The target was bacterial thioredoxin.

Target sequence: MNEITDNTYKDELAVIQPVILDFWAPWCQPCHAIAPVVEAIAAKYQDRIKICKVNADDNPLLTVKYDVRGLPTLILIKNSRAIDRRVGLVSQTHIESMIDHHSPTAALDEVTHAI

Starting nanobody binder, numbered sequentially along the chain: QVQLQESGGGLVAAGGSLRLSCAASGNTSGIYLMGWYRQAPGKERELVASIGPKGYALYADSVKGRFTISRDNAKNTVYLAMASLKPEDTAVYYCAAADKSSGSGFFDREETFNYWGQGTQVTVSS

Predicted complex (target, then binder):
């Protein structure tokens, strides 16, 4: 998964795909608990979304820009705009619901029907 | 066991400035979050600002641009520089700290903070 910083975020977010920003910190125990879930989602959704990690301790501009008030925070970015978020230790189902609500899964079904 | 001691409160005219200090002592090695809360008479205690180990800070909307939180990890001390003070800033200001035993990732929730000072009065006259 890509790590982005206060210095790189403009280039990393300039993509057509929706982006999830995963705000974390080394001292954050629930961040360590959610990390395997986020990695599983990254593998499952790799063609549909881009997942990037932001160390909140090292990147105060991004943390303030997105009004991050707790960790972990997952922020869904679409068309360079924050459109949804989940805060704290949330289930894989809740994160997938967020992605599926804002991203079409129908694109895969449309390929199936393209004969 | 962590003890927090506030200093720097007092009476100040509107438009004036104060700097609060809070020193942590005792078993401080696990502290990751420090902050300031305030409570005016008849009101609920509210967050003023909090700050993480590397200086990442949050502010209440009512104090943004006027107050600055900072932290000296070598001295285990947190500071609140208050400028452009208004009568509505009158309150008891409490220092707060959190260690890993809180189990919380939230920076702005009162329940996150395990340790509290006794408070220092700030009074802003009109």
């Amino acid at each position: 998964m890509n790590e982005i910083t206060d210095n790189t975020y403009k280039d990393e977010l300039a993509v057509i795909q929706p982006v999830i920003l995963d705000f974390w910190a080394p001292w954050c125990q629930p961040c360590h608990a959610i990390a395997p879930v986020v990695e599983a989602i990254a593998a499952k959704y790799q063609d549909r979304i881009k997942i990037c990690k932001v160390n909140a301790d090292d990147n105060p501009l991004l943390t303030v820009k997105y009004d991050v008030r707790g960790l972990p925070t997952l922020i869904l970015i679409k068309n360079s705009r924050a459109i949804d978020r989940r805060v704290g230790l949330v289930s894989q189902t809740h994160i997938e619901s967020m992605i599926d609500h804002h991203s079409p899964t129908a694109a895969l079904d449309e390929v199936t029907h393209a004969i | 066991q962590v003890q927090l001691q506030e200093s720097g409160g007092g009476l100040v005219a509107a438009g004036g400035s104060l700097r609060l200090s809070c020193a942590a002592s005792g078993n401080t090695s696990g502290i990751y979050l420090m902050g300031w809360y305030r409570q005016a008479p008849g009101k609920e205690r509210e967050l003023v600002a909090s700050i993480g180990p590397k200086g990442y800070a949050l502010y209440a909307d009512s104090v943004k641009g006027r107050f600055t939180i900072s932290r000296d990890n070598a001295k285990n001390t947190v500071y609140l520089a208050m400028a452009s003070l208004k009568p509505e800033d009158t309150a008891v200001y409490y220092c707060a700290a959190a260690d890993k035993s809180s189990g919380s990732g939230f920076f702005d929730r009162e329940e996150t903070f395990n340790y509290w000072g006794q408070g220092t009065q700030v009074t802003v006259s009109s």

All structures and binding outcomes here were computed, and none was measured.

## Trial 1: Position 105

The first substitution was glycine 105 to tyrosine, in the binder's CDR3 loop. The glycine made a backbone-to-backbone hydrogen bond with the target's Leu71. The modelled interaction stayed about as strong, so the starting design remained the parent sequence. The tyrosine kept that bond and reached the target's Trp27, Cys28 and Pro30, but the added contacts brought no evident benefit.

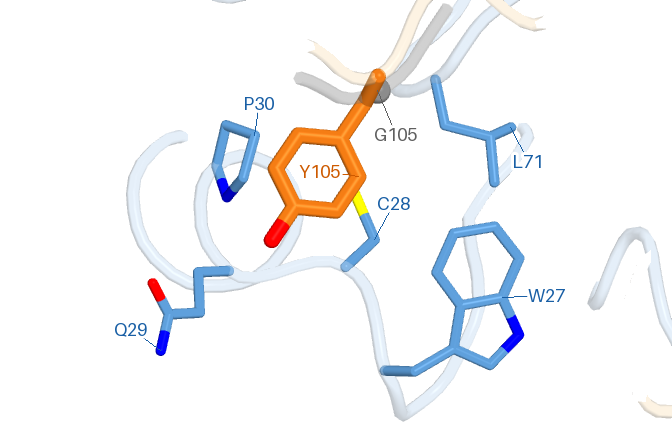
Glycine 105 to tyrosine near the target's Trp27, Cys28, Pro30 and Leu71, with the old side chain in gray, the new one in orange and target residues in blue. Only one of the repeated predictions is pictured each time, with dashes for its possible hydrogen bonds; only those that persist from model to model count as bonds in the text.

## Trial 2: Position 106

Next door in CDR3, phenylalanine 106 was changed to glutamine. Its ring had rested against Val87, on a strand of the target. This was predicted to weaken binding and was dropped. The binder could no longer be placed reliably, perhaps because a polar amide is a poor partner for valine's hydrocarbon side chain.

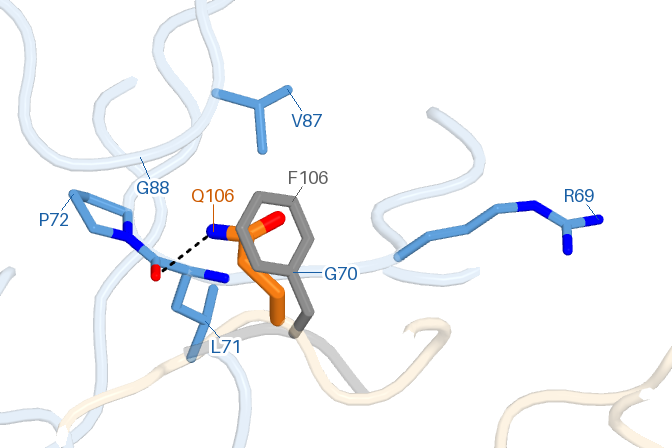
Phenylalanine 106 to glutamine, with target residues including Gly70, Leu71 and Val87.

## Trial 3: Position 53

This trial changed proline 53 to alanine in CDR2, where the proline touched the target's Trp27. Predicted binding was essentially unchanged, and the parent sequence kept its proline. The alanine made no consistent contact with the target, which suggested that the proline's contact contributed little in this setting.

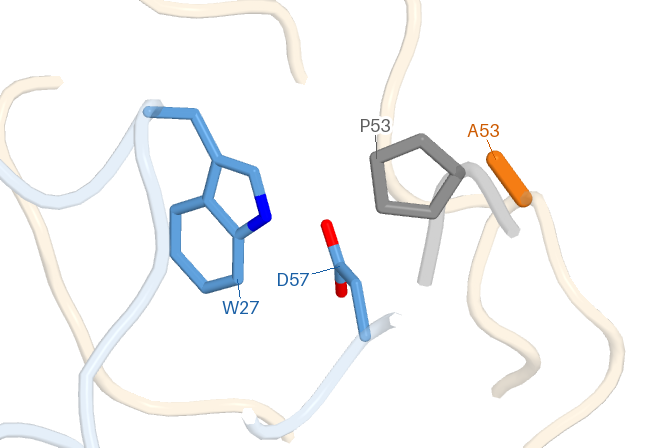
Proline 53 to alanine beside the target's Trp27 and Asp57.

## Trial 4: Position 32

In CDR1, tyrosine 32 was changed to phenylalanine, removing the hydroxyl from a ring that lay against the target's Trp27. The modelled interaction got stronger, and this design became the parent sequence. Phe32 still met Trp27, while the binder's Pro53 gained a contact with the target's Asp57. A hydroxyl is costly to bury without a hydrogen-bond partner, so the plain ring may have settled more comfortably beside the tryptophan.

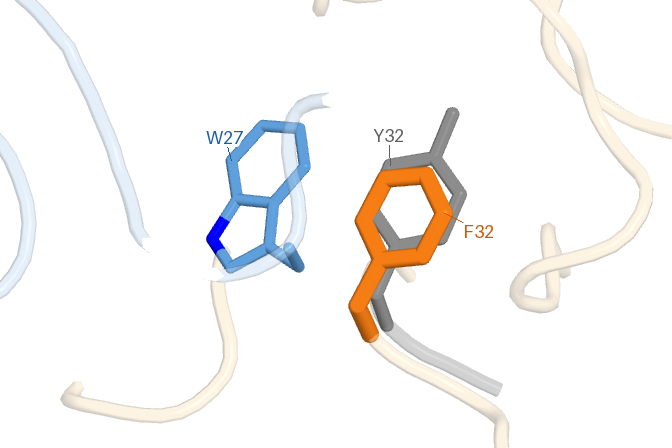
Tyrosine 32 to phenylalanine next to the target's Trp27.

## Trial 5: Position 105

Glycine 105 to tyrosine was tried with Phe32 now in place. As before, the glycine's contact was its backbone bond to the target's Leu71. There was no appreciable change in predicted binding, and the substitution was left behind. The tyrosine again kept the bond and touched Trp27, Cys28 and Pro30, while contact with the target's Gly70 passed from the binder's Phe106 to Phe107. The contacts did not explain why the larger footprint gained nothing.

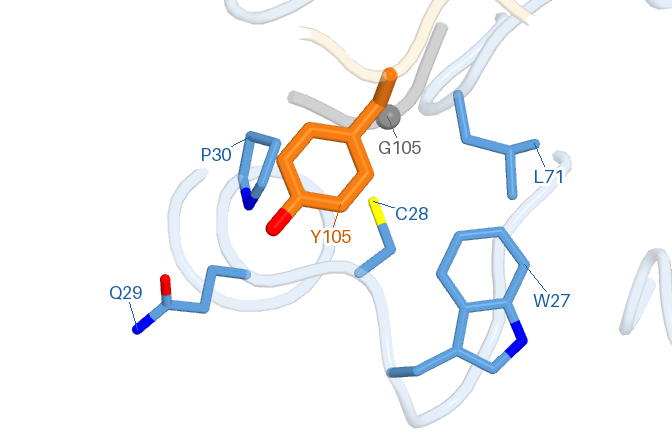
Glycine 105 to tyrosine, with the target's Trp27, Cys28, Pro30 and Leu71.

## Trial 6: Position 52

Glycine 52 to leucine added a side chain at a CDR2 position that had no regular contact with the target. The substitution was predicted to strengthen binding, and it joined Phe32 in the parent sequence. Leu52 reached the target's Trp27, and here too the Gly70 contact moved from the binder's Phe106 to Phe107. The branched, nonpolar side chain probably filled empty space beside the tryptophan and shielded more of its ring from water.

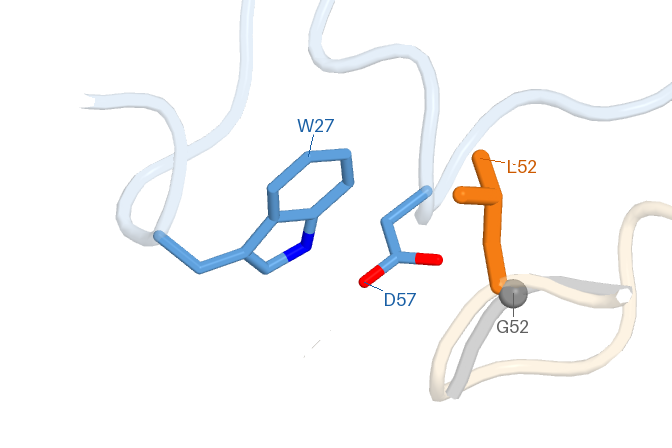
Glycine 52 to leucine near the target's Trp27 and Asp57.

## Trial 7: Position 56

Further along CDR2, tyrosine 56 was changed to lysine. The tyrosine lay against Thr63 and Val64 on a target helix and formed a hydrogen bond to the backbone of Val68. The modelled interaction got much weaker, and Tyr56 was retained. No dependable binding arrangement emerged with lysine. A flexible, charged chain was probably unable to replace a rigid ring that both covered the helix and positioned a hydrogen bond.

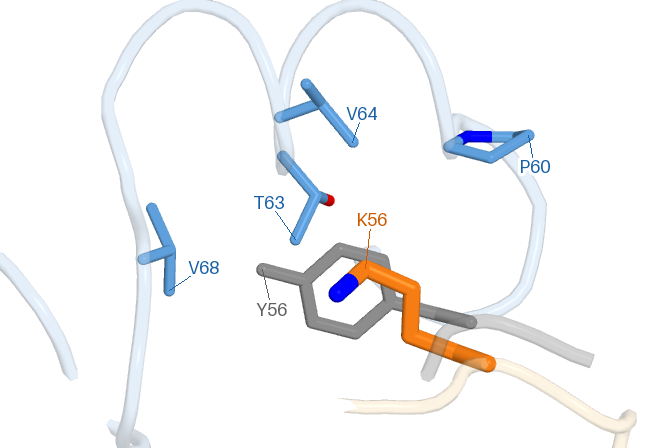
Tyrosine 56 to lysine, with the target's Pro60, Thr63, Val64 and Val68.

## Trial 8: Position 54

The next substitution was lysine 54 to tyrosine, also in CDR2. The lysine touched the target's Asp57, made a hydrogen bond to it involving backbone, and formed a salt bridge with Asp58. Binding was predicted to weaken sharply, so the lysine stayed. Tyrosine still touched Asp57, but both polar links disappeared, as did the contact between the binder's Pro53 and the target's Trp27. This acidic spot appeared to need a positive charge more than an aromatic ring.

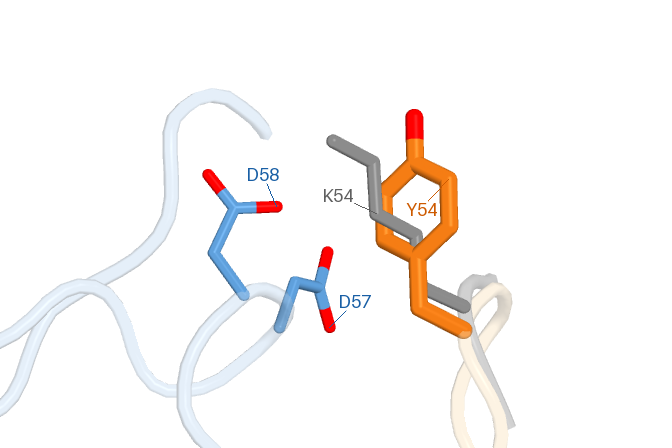
Lysine 54 to tyrosine beside the target's Asp57 and Asp58.

## Trial 9: Position 105

Glycine 105 to tyrosine was now made in a parent sequence carrying both Phe32 and Leu52. The glycine still had its backbone bond to the target's Leu71. The modelled interaction got stronger, and Tyr105 was carried forward.

The tyrosine preserved the bond and met Trp27, Cys28 and Pro30, just as before. Elsewhere, the binder's Asp108 gained contact with the target's Arg69, and its Phe107 lost contact with Val68. Only Leu52 distinguished this background from that of trial 5, so the leucine may have helped seat Trp27 where the new ring could benefit from it. The tyrosine's own contacts did not explain the difference.

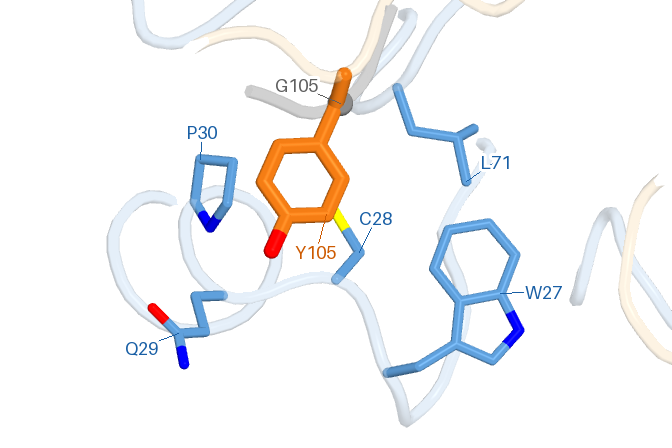
Glycine 105 to tyrosine alongside the target's Trp27, Cys28, Pro30 and Leu71.

## Trial 10: Position 107

Phenylalanine 107 to tyrosine added a hydroxyl in CDR3. The phenylalanine touched the target's Trp27, Arg69, Gly70 and Leu71, and its backbone formed a hydrogen bond with that of Arg69. This was predicted to weaken binding greatly, and it was not kept. Tyrosine retained all those contacts, so they offered no explanation. Possibly the site was too snug, or too sheltered from water, to accept a hydroxyl.

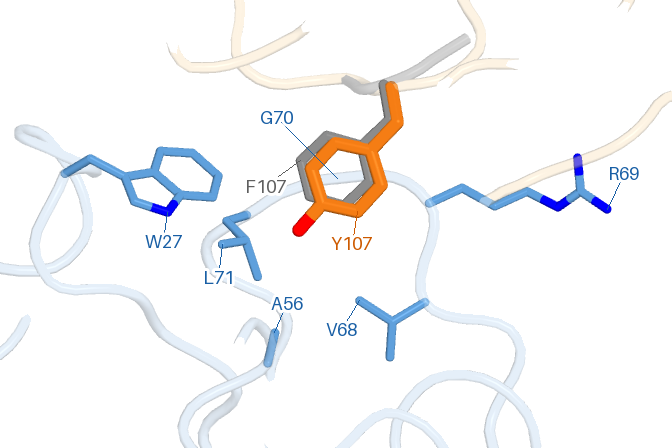
Phenylalanine 107 to tyrosine among the target's Trp27, Val68, Arg69, Gly70 and Leu71.

## Trial 11: Position 107

Phenylalanine 107 to alanine removed the ring that sat between the target's Trp27 and its Arg69 to Leu71 stretch. A far weaker modelled interaction followed, leaving the parent sequence as it was. The binder's position on the target became uncertain. Alanine could in principle make the same backbone bond, so the likely problem was the hollow left by the missing ring.

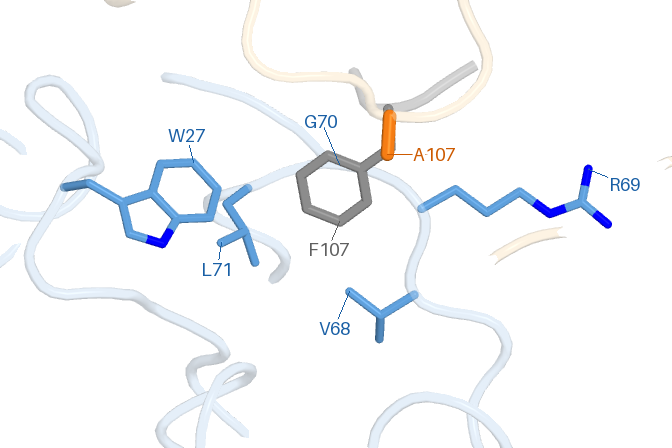
Phenylalanine 107 to alanine, with the target's Trp27, Arg69, Gly70 and Leu71.

## Trial 12: Position 52

Back in CDR2, leucine 52 was changed to asparagine. The leucine had been in contact with the target's Trp27. Predicted binding weakened markedly, and Leu52 stayed. With asparagine, the model found no trustworthy placement for the binder. The two side chains are similar in size and shape, which suggested that leucine's advantage over glycine came from nonpolar surface as well as bulk.

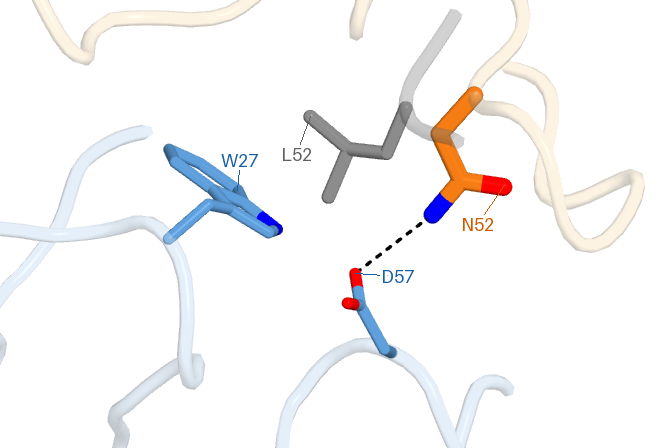
Leucine 52 to asparagine near the target's Trp27 and Asp57.

## Trial 13: Position 105

This trial changed tyrosine 105 to leucine. The tyrosine touched the target's Trp27, Cys28 and Pro30 and held the backbone bond to Leu71. The modelled interaction got much weaker, and the substitution was discarded. Leucine kept the bond and the contacts with Cys28 and Pro30 but no longer met Trp27, and the binder's Lys100 lost touch with Trp27 as well. A flat ring probably fitted against the tryptophan in a way that a shorter, branched chain could not.

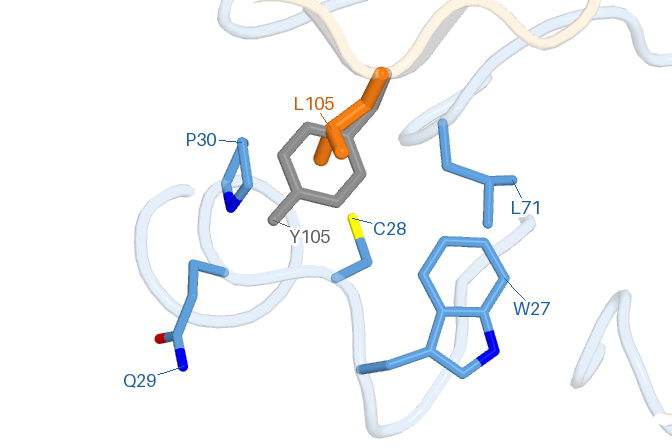
Tyrosine 105 to leucine, with the target's Trp27, Cys28, Pro30 and Leu71.

## Trial 14: Position 107

Phenylalanine 107 to threonine put a small, branched, polar residue in place of the ring contacting the target's Trp27, Arg69, Gly70 and Leu71. The change was predicted to weaken binding severely, and Phe107 remained. The complex had no well-defined arrangement. Threonine plausibly combined the drawbacks suspected for alanine and tyrosine, offering too little volume along with an unwelcome hydroxyl.

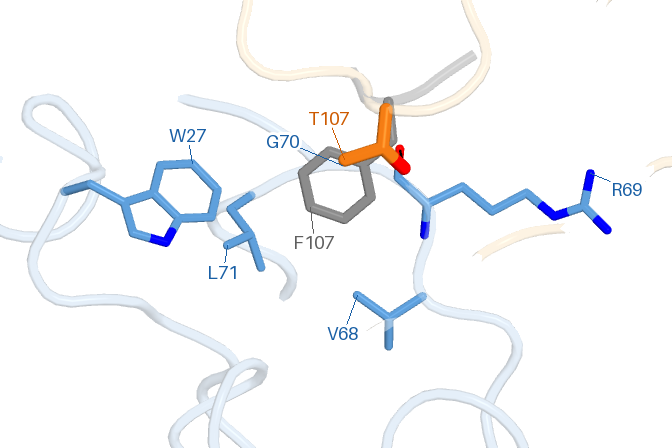
Phenylalanine 107 to threonine beside the target's Trp27, Arg69, Gly70 and Leu71.

## Trial 15: Position 32

In CDR1, phenylalanine 32 to methionine exchanged the ring resting on the target's Trp27 for a flexible, nonpolar chain. The modelled interaction became far weaker, so the parent sequence kept Phe32. Methionine still touched Trp27, but the binder's Lys100 and Phe107 both lost contact with it, and Phe107 picked up the target's Val68. Together with trial 4, this suggested that a rigid, nonpolar ring here helped organize the other binder residues around the tryptophan.

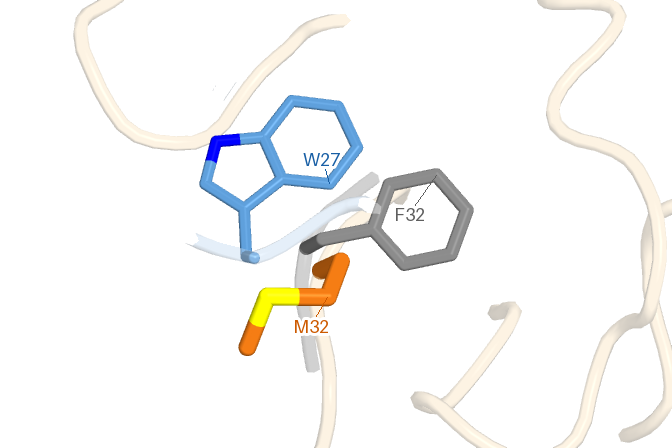
Phenylalanine 32 to methionine next to the target's Trp27.

## Trial 16: Position 107

Phenylalanine 107 to lysine introduced a positive charge where the ring had met the target's Trp27, Arg69, Gly70 and Leu71. A large weakening of binding was predicted, and the lysine was not adopted. Where the binder sat could not be established with confidence. Besides losing the ring, the substitution would probably have brought a charge into nonpolar surroundings, close to the like charge of Arg69.

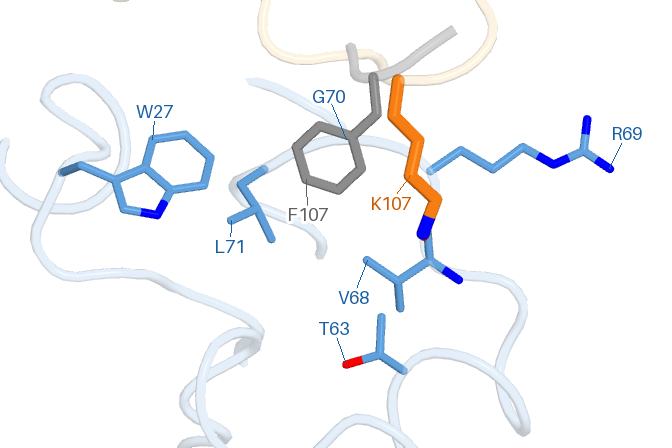
Phenylalanine 107 to lysine, with target residues including Trp27, Arg69, Gly70 and Leu71.

## Trial 17: Position 105

Tyrosine 105 to phenylalanine removed the hydroxyl from the residue that touched the target's Trp27, Cys28 and Pro30 and bonded to the Leu71 backbone. The modelled interaction held roughly steady, and the parent sequence kept its tyrosine. Phenylalanine reproduced all of those contacts. Set beside the leucine result, this implied that the aromatic ring mattered here and the hydroxyl was dispensable.

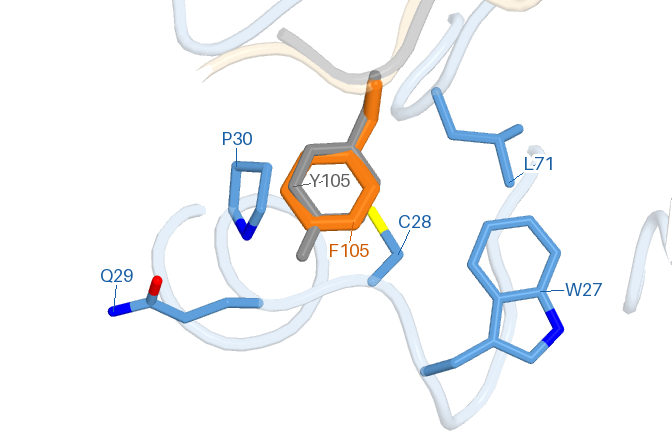
Tyrosine 105 to phenylalanine near the target's Trp27, Cys28, Pro30 and Leu71.

## What the predictions favored

The best design was the one from trial 9, combining tyrosine 32 to phenylalanine, glycine 52 to leucine and glycine 105 to tyrosine. Its modelled interaction was far stronger than that of the starting design, and its interface was predicted with confidence.

Final binder sequence: QVQLQESGGGLVAAGGSLRLSCAASGNTSGIFLMGWYRQAPGKERELVASILPKGYALYADSVKGRFTISRDNAKNTVYLAMASLKPEDTAVYYCAAADKSSGSYFFDREETFNYWGQGTQVTVSS

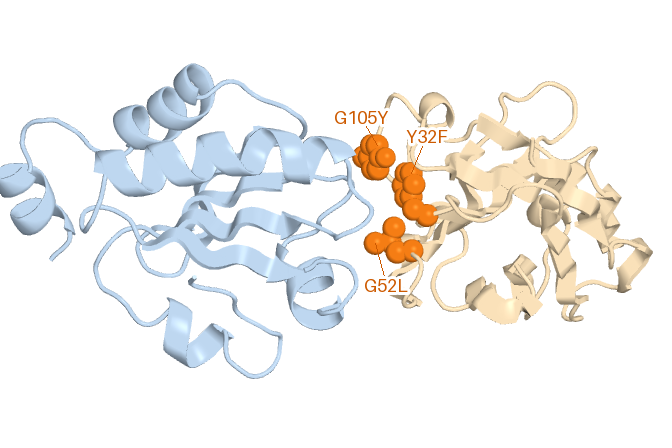
The whole final complex, with the target in pale blue, the binder in pale orange and the side chains that differ from the start as orange spheres.

Above all, the predictions favored surrounding the target's Trp27 with well-fitted, largely nonpolar side chains from all three binder loops. That meant phenylalanine at 32, leucine at 52, phenylalanine at 107, and either tyrosine or phenylalanine at 105, where the ring helped only once Leu52 was present. Backbone hydrogen bonds from binder positions 105 and 107 to the target's Leu71 and Arg69 accompanied this cluster.

Around it, the predictions favored keeping the binder's Lys54 opposite the target's Asp57 and Asp58, Tyr56 against Thr63, Val64 and the Val68 backbone, and Phe106 on Val87. The binder's Leu58 and Asp108 met the target's Arg69, the latter through a salt bridge, but neither was varied. Position 53 tolerated alanine in the starting design.

The predictions argued against polar replacements for the binder's Leu52 and Phe106, lysine at 56, giving up the charge at 54, and trading the rings at 32 and 105 for nonaromatic chains. They were most consistent about Phe107, where every replacement tried, even one that added only a hydroxyl, made the modelled interaction much weaker.